Engineer: The target is a DUF3850 domain-containing protein from Syntrophaceae, possibly just one domain of it: MRHELKTDGDVFQAVLDGRKTYELRFDDRDYKIDDELLLREVKYTGEEMRNGKPLVYTGSAILVRVTHILRGPAYGLMEGWVIMSIIRAVKDSQE

The starting binder is a nanobody: QVQLVETGGGLVQAGGSLRLSCAASGNIDSDIILGWFRQAPGKQRELVAAINYDGSPFYADSVKGRFTISRDNTKGSVYLQMNSLKPEDTAVYYCAAWDRNQRPGAYDYWGRGTQVTVSS

A model of the two together, with the target as the first chain:
């Protein structure tokens, strides 16, 4: 299954740089190991969009694959939330 | 801004039912999850149920089979039907709204809460 997610620029850059290797989400989509997350960069933050800025995708995206899932409740993580380990998907997808 | 207003709380005997309603004002888009949390005295606030824009529900294990969540996207409302109530369900119930994309500063709104008391 592939899920699309809007991603703010600073978070997007952290994933791109290999600095952020996880996702913490409320599991409203029934995430599974081997699911793909398509992280689409947006121009405006959630706060800016709440305050009236439009949804604008920058055109940049990162495909990641879920390799492990920690499900709450655990370690202060609430029931219903998950932490997912992610890795970059195979980058030769332009073909 | 979004405001959340809960109604439907009250006192009910064990085994009874209540229906909670929450009306959301303001801009509720398709990324917003609506849900219900509860907090009993001396306990941490816990998720009870949540529902996304597509109608996919989540239930805490403690309420599965007894509670049903639903939402009306045209009214911006969320409902919690609570059946087979137990004294353990006694708590202040809060309506909440949050952004599924976890973008900072987006939606993280809470109602003021409504008391549910389940006796004997």
């Amino acid at each position: 299954m592939r899920h699309e997610l809007k991603t703010d620029g600073d978070v997007f850059q952290a994933v791109l740089d290999g600095r952020k290797t996880y996702e913490l989400r409320f599991d409203d989509r029934d995430y599974k190991i081997d699911d793909e997350l398509l992280l689409r960069e947006v121009k405006y933050t959630g706060e800016e969009m709440r305050n009236g800025k439009p949804l604008v995708y920058t055109g940049s995206a990162i495909l990641v694959r879920v390799t492990h899932i920690l499900r709450g409740p655990a370690y202060g993580l609430m029931e219903g939330w998950v932490i997912m380990s992610i890795i970059r998907a195979v980058k030769d997808s332009q073909e | 801004q979004v405001q959340l207003v809960e109604t439907g709380g009250g006192l009910v005997q064990a085994g009874g039912s209540l229906r909670l309603s929450c009306a959301a004002s303001g801009n509720i888009d398709s990324d917003i999850i609506l849900g219900w949390f509860r907090q009993a005295p001396g306990k941490q606030r816990e998720l009870v149920a949540a529902i996304n824009y597509d109608g996919s529900p989540f239930y805490a294990d403690s309420v599965k089979g007894r509670f049903t969540i639903s939402r009306d996207n045209t009214k911006g409302s969320v409902y919690l039907q609570m059946n087979s109530l137990k004294p353990e369900d006694t708590a202040v119930y809060y309506c909440a709204a949050w952004d599924r994309n976890q973008r900072p500063g987006a939606y993280d709104y809470w109602g003021r809460g409504t008391q549910v008391t389940v006796s004997s």

Where does it sit?

Analyst: Its framework and CDRs cover target strand residues K6, R25, F26 and W81, loop residues including D28, R29 and E79, and a helix bearing G46 and R50. Numbering runs sequentially along each chain, not by an antibody scheme. Every structure and binding effect here is computed, and none is measured.

Engineer: Take the first design as the template, meaning the best so far. What does D31->Y do in CDR1?

Analyst: The predicted effect is strongly negative. Binder D31 forms a salt bridge with target K6, and the mutant has no reliable pose. Tyrosine removes the charge and adds bulk, either of which could be responsible.

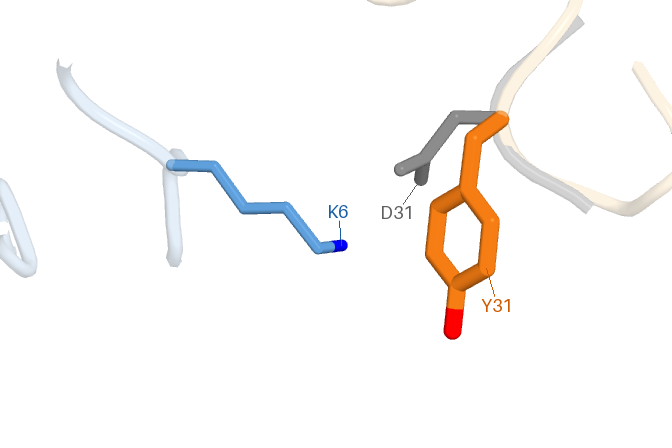
D31->Y laid onto the template's pose near target K6, with the old side chain gray, the new one orange and target residues blue. Only one of the repeated predictions is pictured each time, with dashes for its possible hydrogen bonds; the text goes by what most predictions agree on, which may be fewer bonds.

Engineer: And Q102->E, in CDR3?

Analyst: The predicted effect is neutral, so the template stays. Q102 rests against target R25, whereas glutamate only grazes it, forming no salt bridge despite the opposite charge. Binder Y107 picks up contact with target R50.

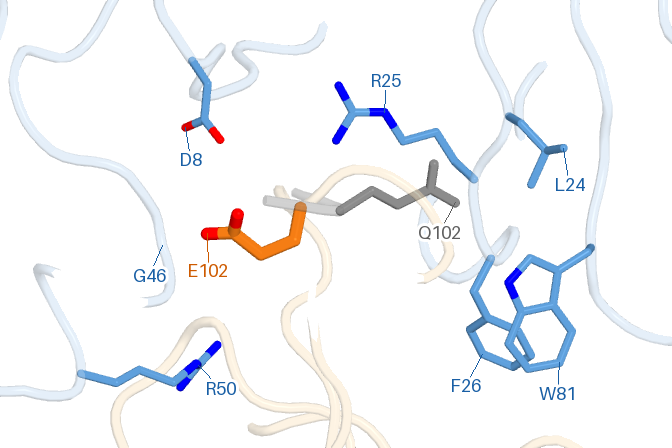
Q102->E with target R25, F26 and W81 among the surrounding residues.

Engineer: How about I33->D in CDR1?

Analyst: That has a large negative predicted effect. I33 lies against target F26 and D28, and with aspartate no dependable pose emerges. An acid would be a poor neighbor for both an aromatic ring and another acid, which may explain it.

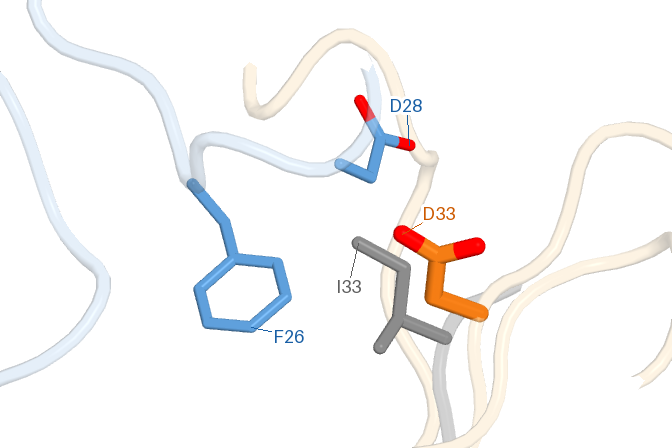
I33->D beside target F26 and D28.

Engineer: What happens with N101->P in CDR3?

Analyst: The prediction is sharply negative. N101 touches target K6 and hydrogen bonds to its backbone, while its own backbone bonds to target R25. The mutant cannot be placed with confidence. Proline has no polar side chain or backbone NH and restricts the loop, so it probably cannot support that arrangement.

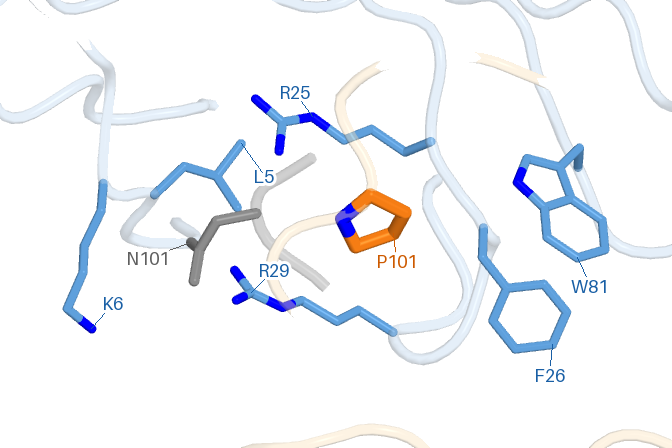
N101->P laid onto the template's pose near target K6, R25 and R29.

Engineer: What about W98->V, also in CDR3?

Analyst: Here the predicted effect is heavily negative. W98 presses against target F26 and W81, and the valine mutant has no trustworthy pose. Valine is hydrophobic too, but likely too small to cover those rings.

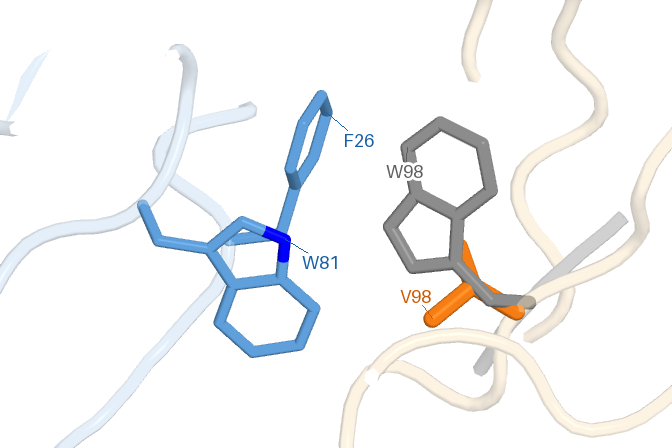
W98->V beside target F26 and W81.

Engineer: How does N101->Y fare?

Analyst: Its predicted effect is negative. Tyrosine leans on target L5 and K6 but loses asparagine's hydrogen bonds to K6 and R25. Binder R103 also lets go of target K6, and A106 of target G46. Packing apparently cannot replace the polar contacts here.

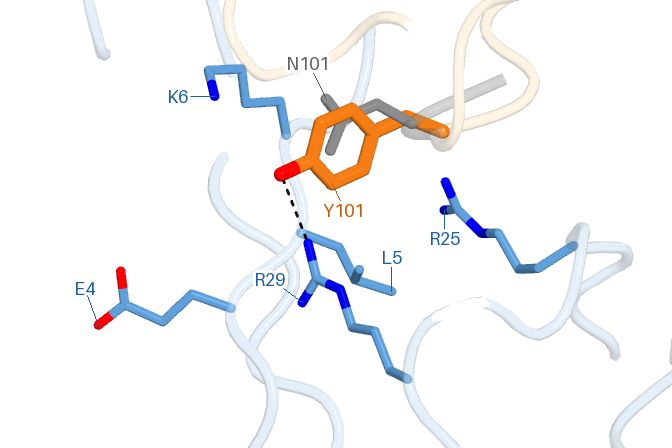
N101->Y near target L5, K6 and R25.

Engineer: And Y59->F in CDR2?

Analyst: The prediction is essentially unchanged. Either ring only brushes target E79, so the hydroxyl seems dispensable. Elsewhere, binder D99 gains a salt bridge to target R50 and A106 loses contact with G46. The template stays.

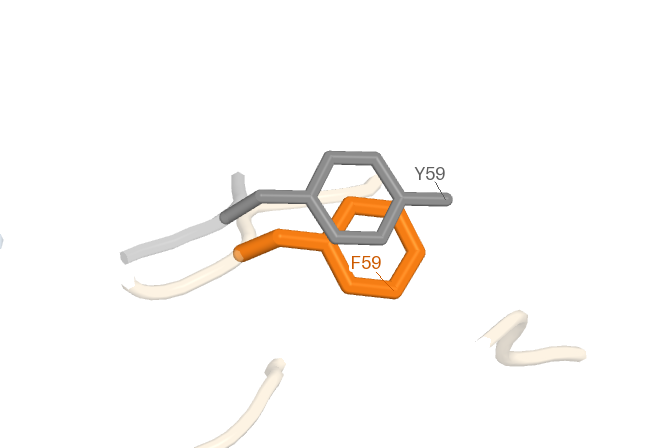
Y59->F, with no target residue close enough to draw.

Engineer: What does N101->D do?

Analyst: The predicted effect is positive, and this mutant becomes the template. Aspartate keeps the hydrogen bonds to the K6 backbone and R25, packs against L5 as well as K6, and adds salt bridges to target K6 and R29. It has nearly asparagine's shape, so it plausibly adds a complementary charge without spoiling the fit. Binder D99 now pairs with K6 too, and Q102 reaches target W81, although binder R103 sits near K6's like charge.

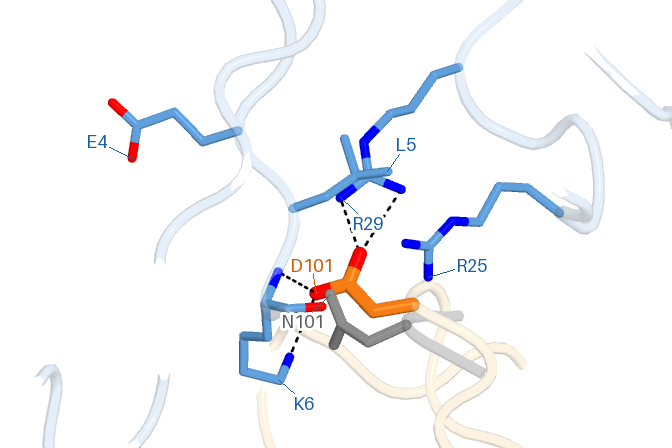
N101->D near target L5, K6, R25 and R29.

Engineer: On that template, what about A106->N in CDR3?

Analyst: It comes out neutral in the predictions and is not kept. Asparagine sits against target G46 just as alanine does, and its amide finds no hydrogen bond. Binder Y107 gains contact with target R50, while P104 loses a backbone hydrogen bond to target E47.

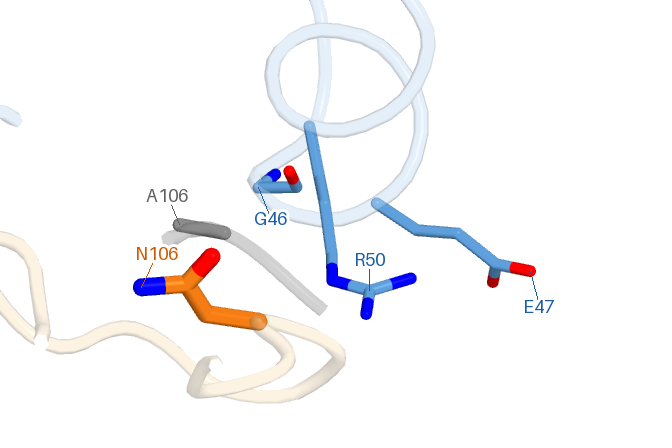
A106->N near target G46, E47 and R50.

Engineer: And D101->Q?

Analyst: A strongly negative effect is predicted. Glutamine still touches target K6 and bonds to its backbone, but both salt bridges, the R25 bond and the L5 contact disappear. Binder R100, R103 and P104 lose contacts too. A longer, uncharged side chain seems to unsettle the loop.

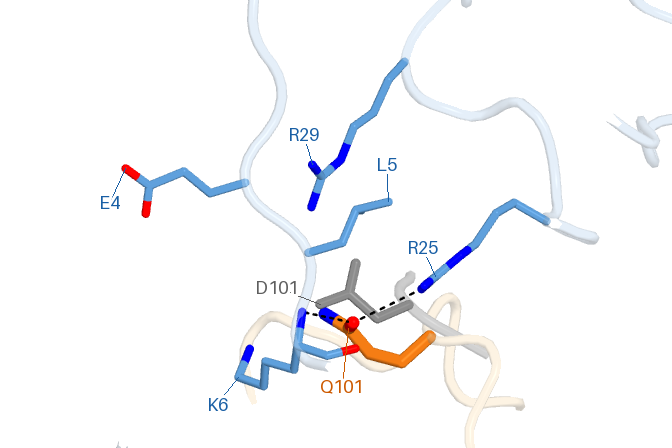
D101->Q near target K6, R25 and R29.

Engineer: What comes of R100->Y in CDR3?

Analyst: The predicted effect is negative, and large. R100 lies against target D28 and R29 and forms a salt bridge with D28. Tyrosine leaves the pose uncertain. It would remove the like charge beside R29, but the D28 pairing probably matters more.

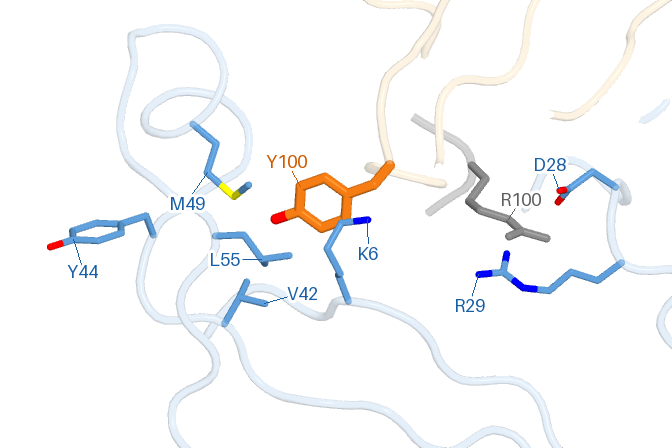
R100->Y laid onto the template's pose near target D28 and R29.

Engineer: How about its neighbor, D99->V?

Analyst: That is strongly negative in the predictions. D99 has a salt bridge to target K6, while valine makes no lasting target contact. Hydrogen bonds from binder N52 to the target D28 backbone and from D101 to R25 also go. The acid may help position the loop as well as attract K6.

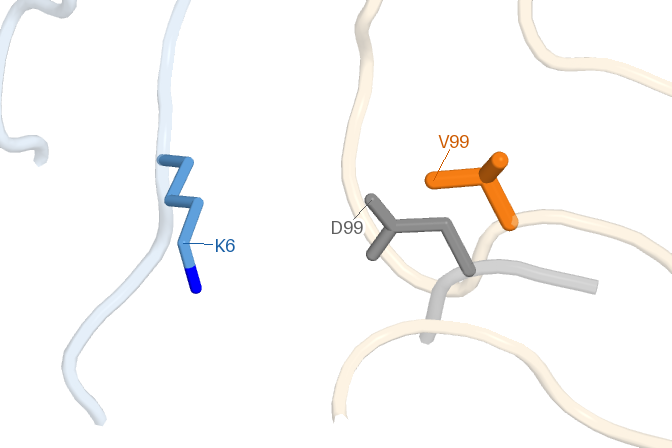
D99->V near target K6.

Engineer: What does Y109->W do at the end of CDR3?

Analyst: The predicted effect is negligible, so the template stands. Both rings lie against target R50, and the larger one brings no evident benefit. Binder R103, P104 and A106 lose contacts with target G46 and E47, apparently at little cost.

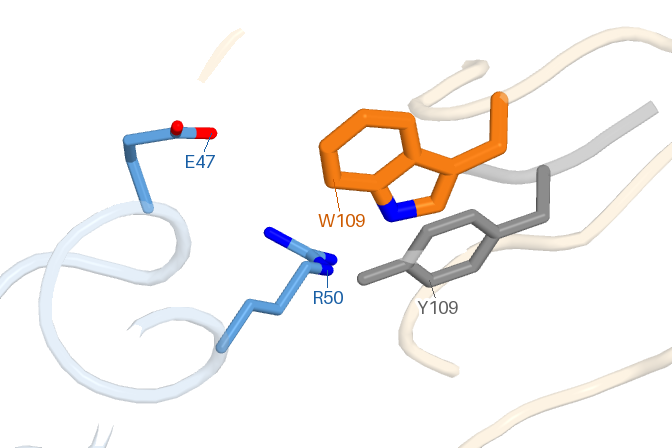
Y109->W near target E47 and R50.

Engineer: And G105->Y in the same loop?

Analyst: It is predicted to be neutral and is not carried forward. Glycine only skims target G46, E47 and R50. Tyrosine settles against E47, but binder P104 loses its backbone bond to that residue, so the changes may cancel.

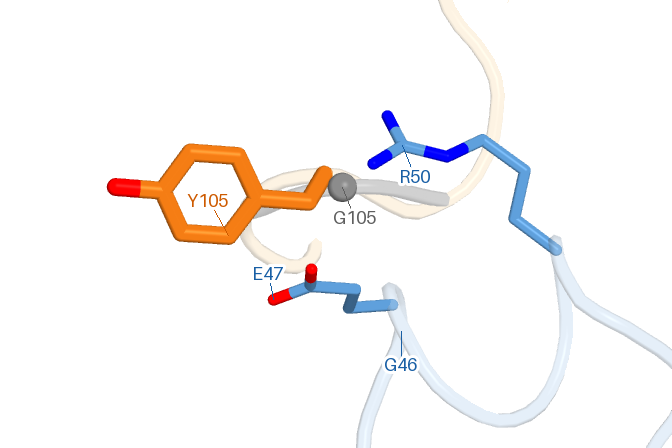
G105->Y near target G46, E47 and R50.

Engineer: What about D101->S?

Analyst: The predicted effect is very negative. Serine keeps contact with target K6 and the backbone bond to R25, but loses both salt bridges and the bond to the K6 backbone. Binder Q102 also leaves target W81. Being small and polar seems insufficient: with the other substitutions here, this suggests that aspartate's charge and length both count.

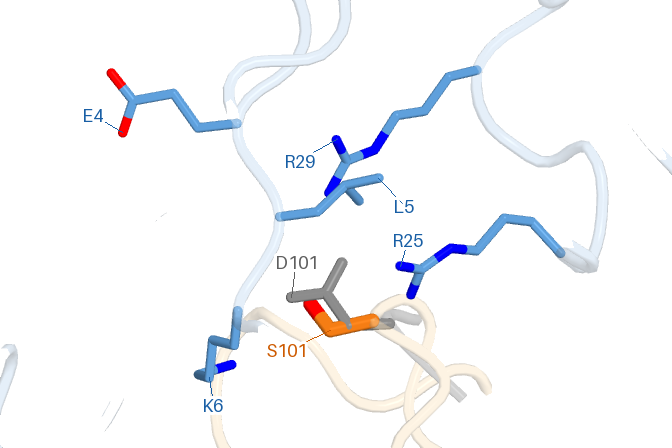
D101->S near target K6, R25 and R29.

Engineer: How does D31->K turn out?

Analyst: The predictions show a large negative effect. The salt bridge partner of target K6 becomes a like charge, and no credible pose results. Since tyrosine also fares badly, losing the acid may be enough, even without repulsion.

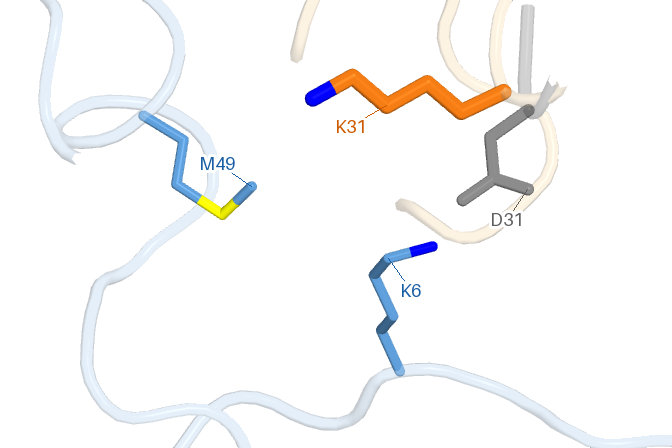
D31->K near target K6 and M49.

Engineer: And Q102->W?

Analyst: Its predicted effect is positive, making it the new template. Glutamine touches target R25 and W81 and hydrogen bonds to W81. Tryptophan instead nestles among target K6, D8, V42, T45, G46 and M49. Its broad ring probably buries surface that glutamine, or the glutamate tried earlier, leaves uncovered. Binder R100 gains a backbone bond to target R29, D101 bonds backbone to backbone with K6, and R103 meets target V11. The gain comes even though binder N52 loses its contacts with target D28.

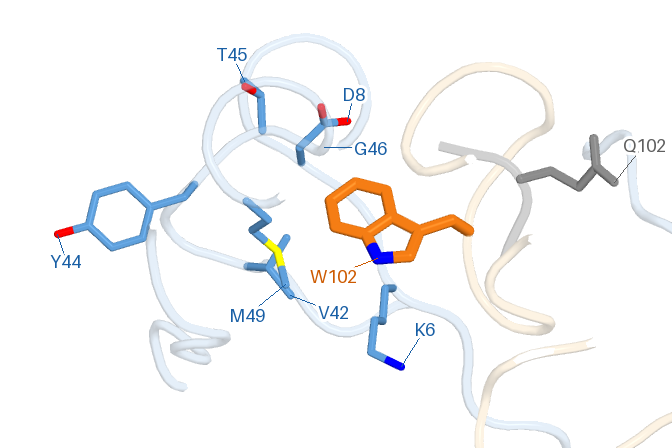
Q102->W among target K6, D8, V42, T45, G46 and M49.

Engineer: Which design is best overall?

Analyst: The one carrying N101->D + Q102->W: QVQLVETGGGLVQAGGSLRLSCAASGNIDSDIILGWFRQAPGKQRELVAAINYDGSPFYADSVKGRFTISRDNTKGSVYLQMNSLKPEDTAVYYCAAWDRDWRPGAYDYWGRGTQVTVSS

Its predicted binding is far better than the starting design's, though confidence in the modelled interface is only moderate.

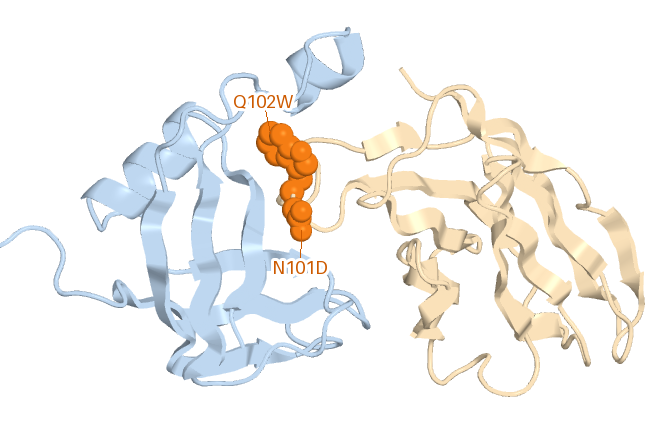
The whole final complex, with the target pale blue, the binder pale orange and the side chains that differ from the start as orange spheres.

Engineer: So what does this target want from a binder?

Analyst: The predictions favor acids around target K6, supplied by binder D31, D99 and D101, with D101 also reaching target R29. They favor arginine at binder 100, opposite target D28, and a large aromatic at 102 against the patch around target V42 and M49. Target F26 and W81 suit hydrophobic cover, from binder W98 and, on F26, I33. Framework F37 and L47 and CDR2 F58 also lie on that face, though no mutant tests them.

The changes to avoid are removing those acids or R100, putting an acid at 33, shrinking W98, and making 101 rigid, bulky or uncharged. The substitutions tried at binder 59, 105, 106 and 109 make little predicted difference.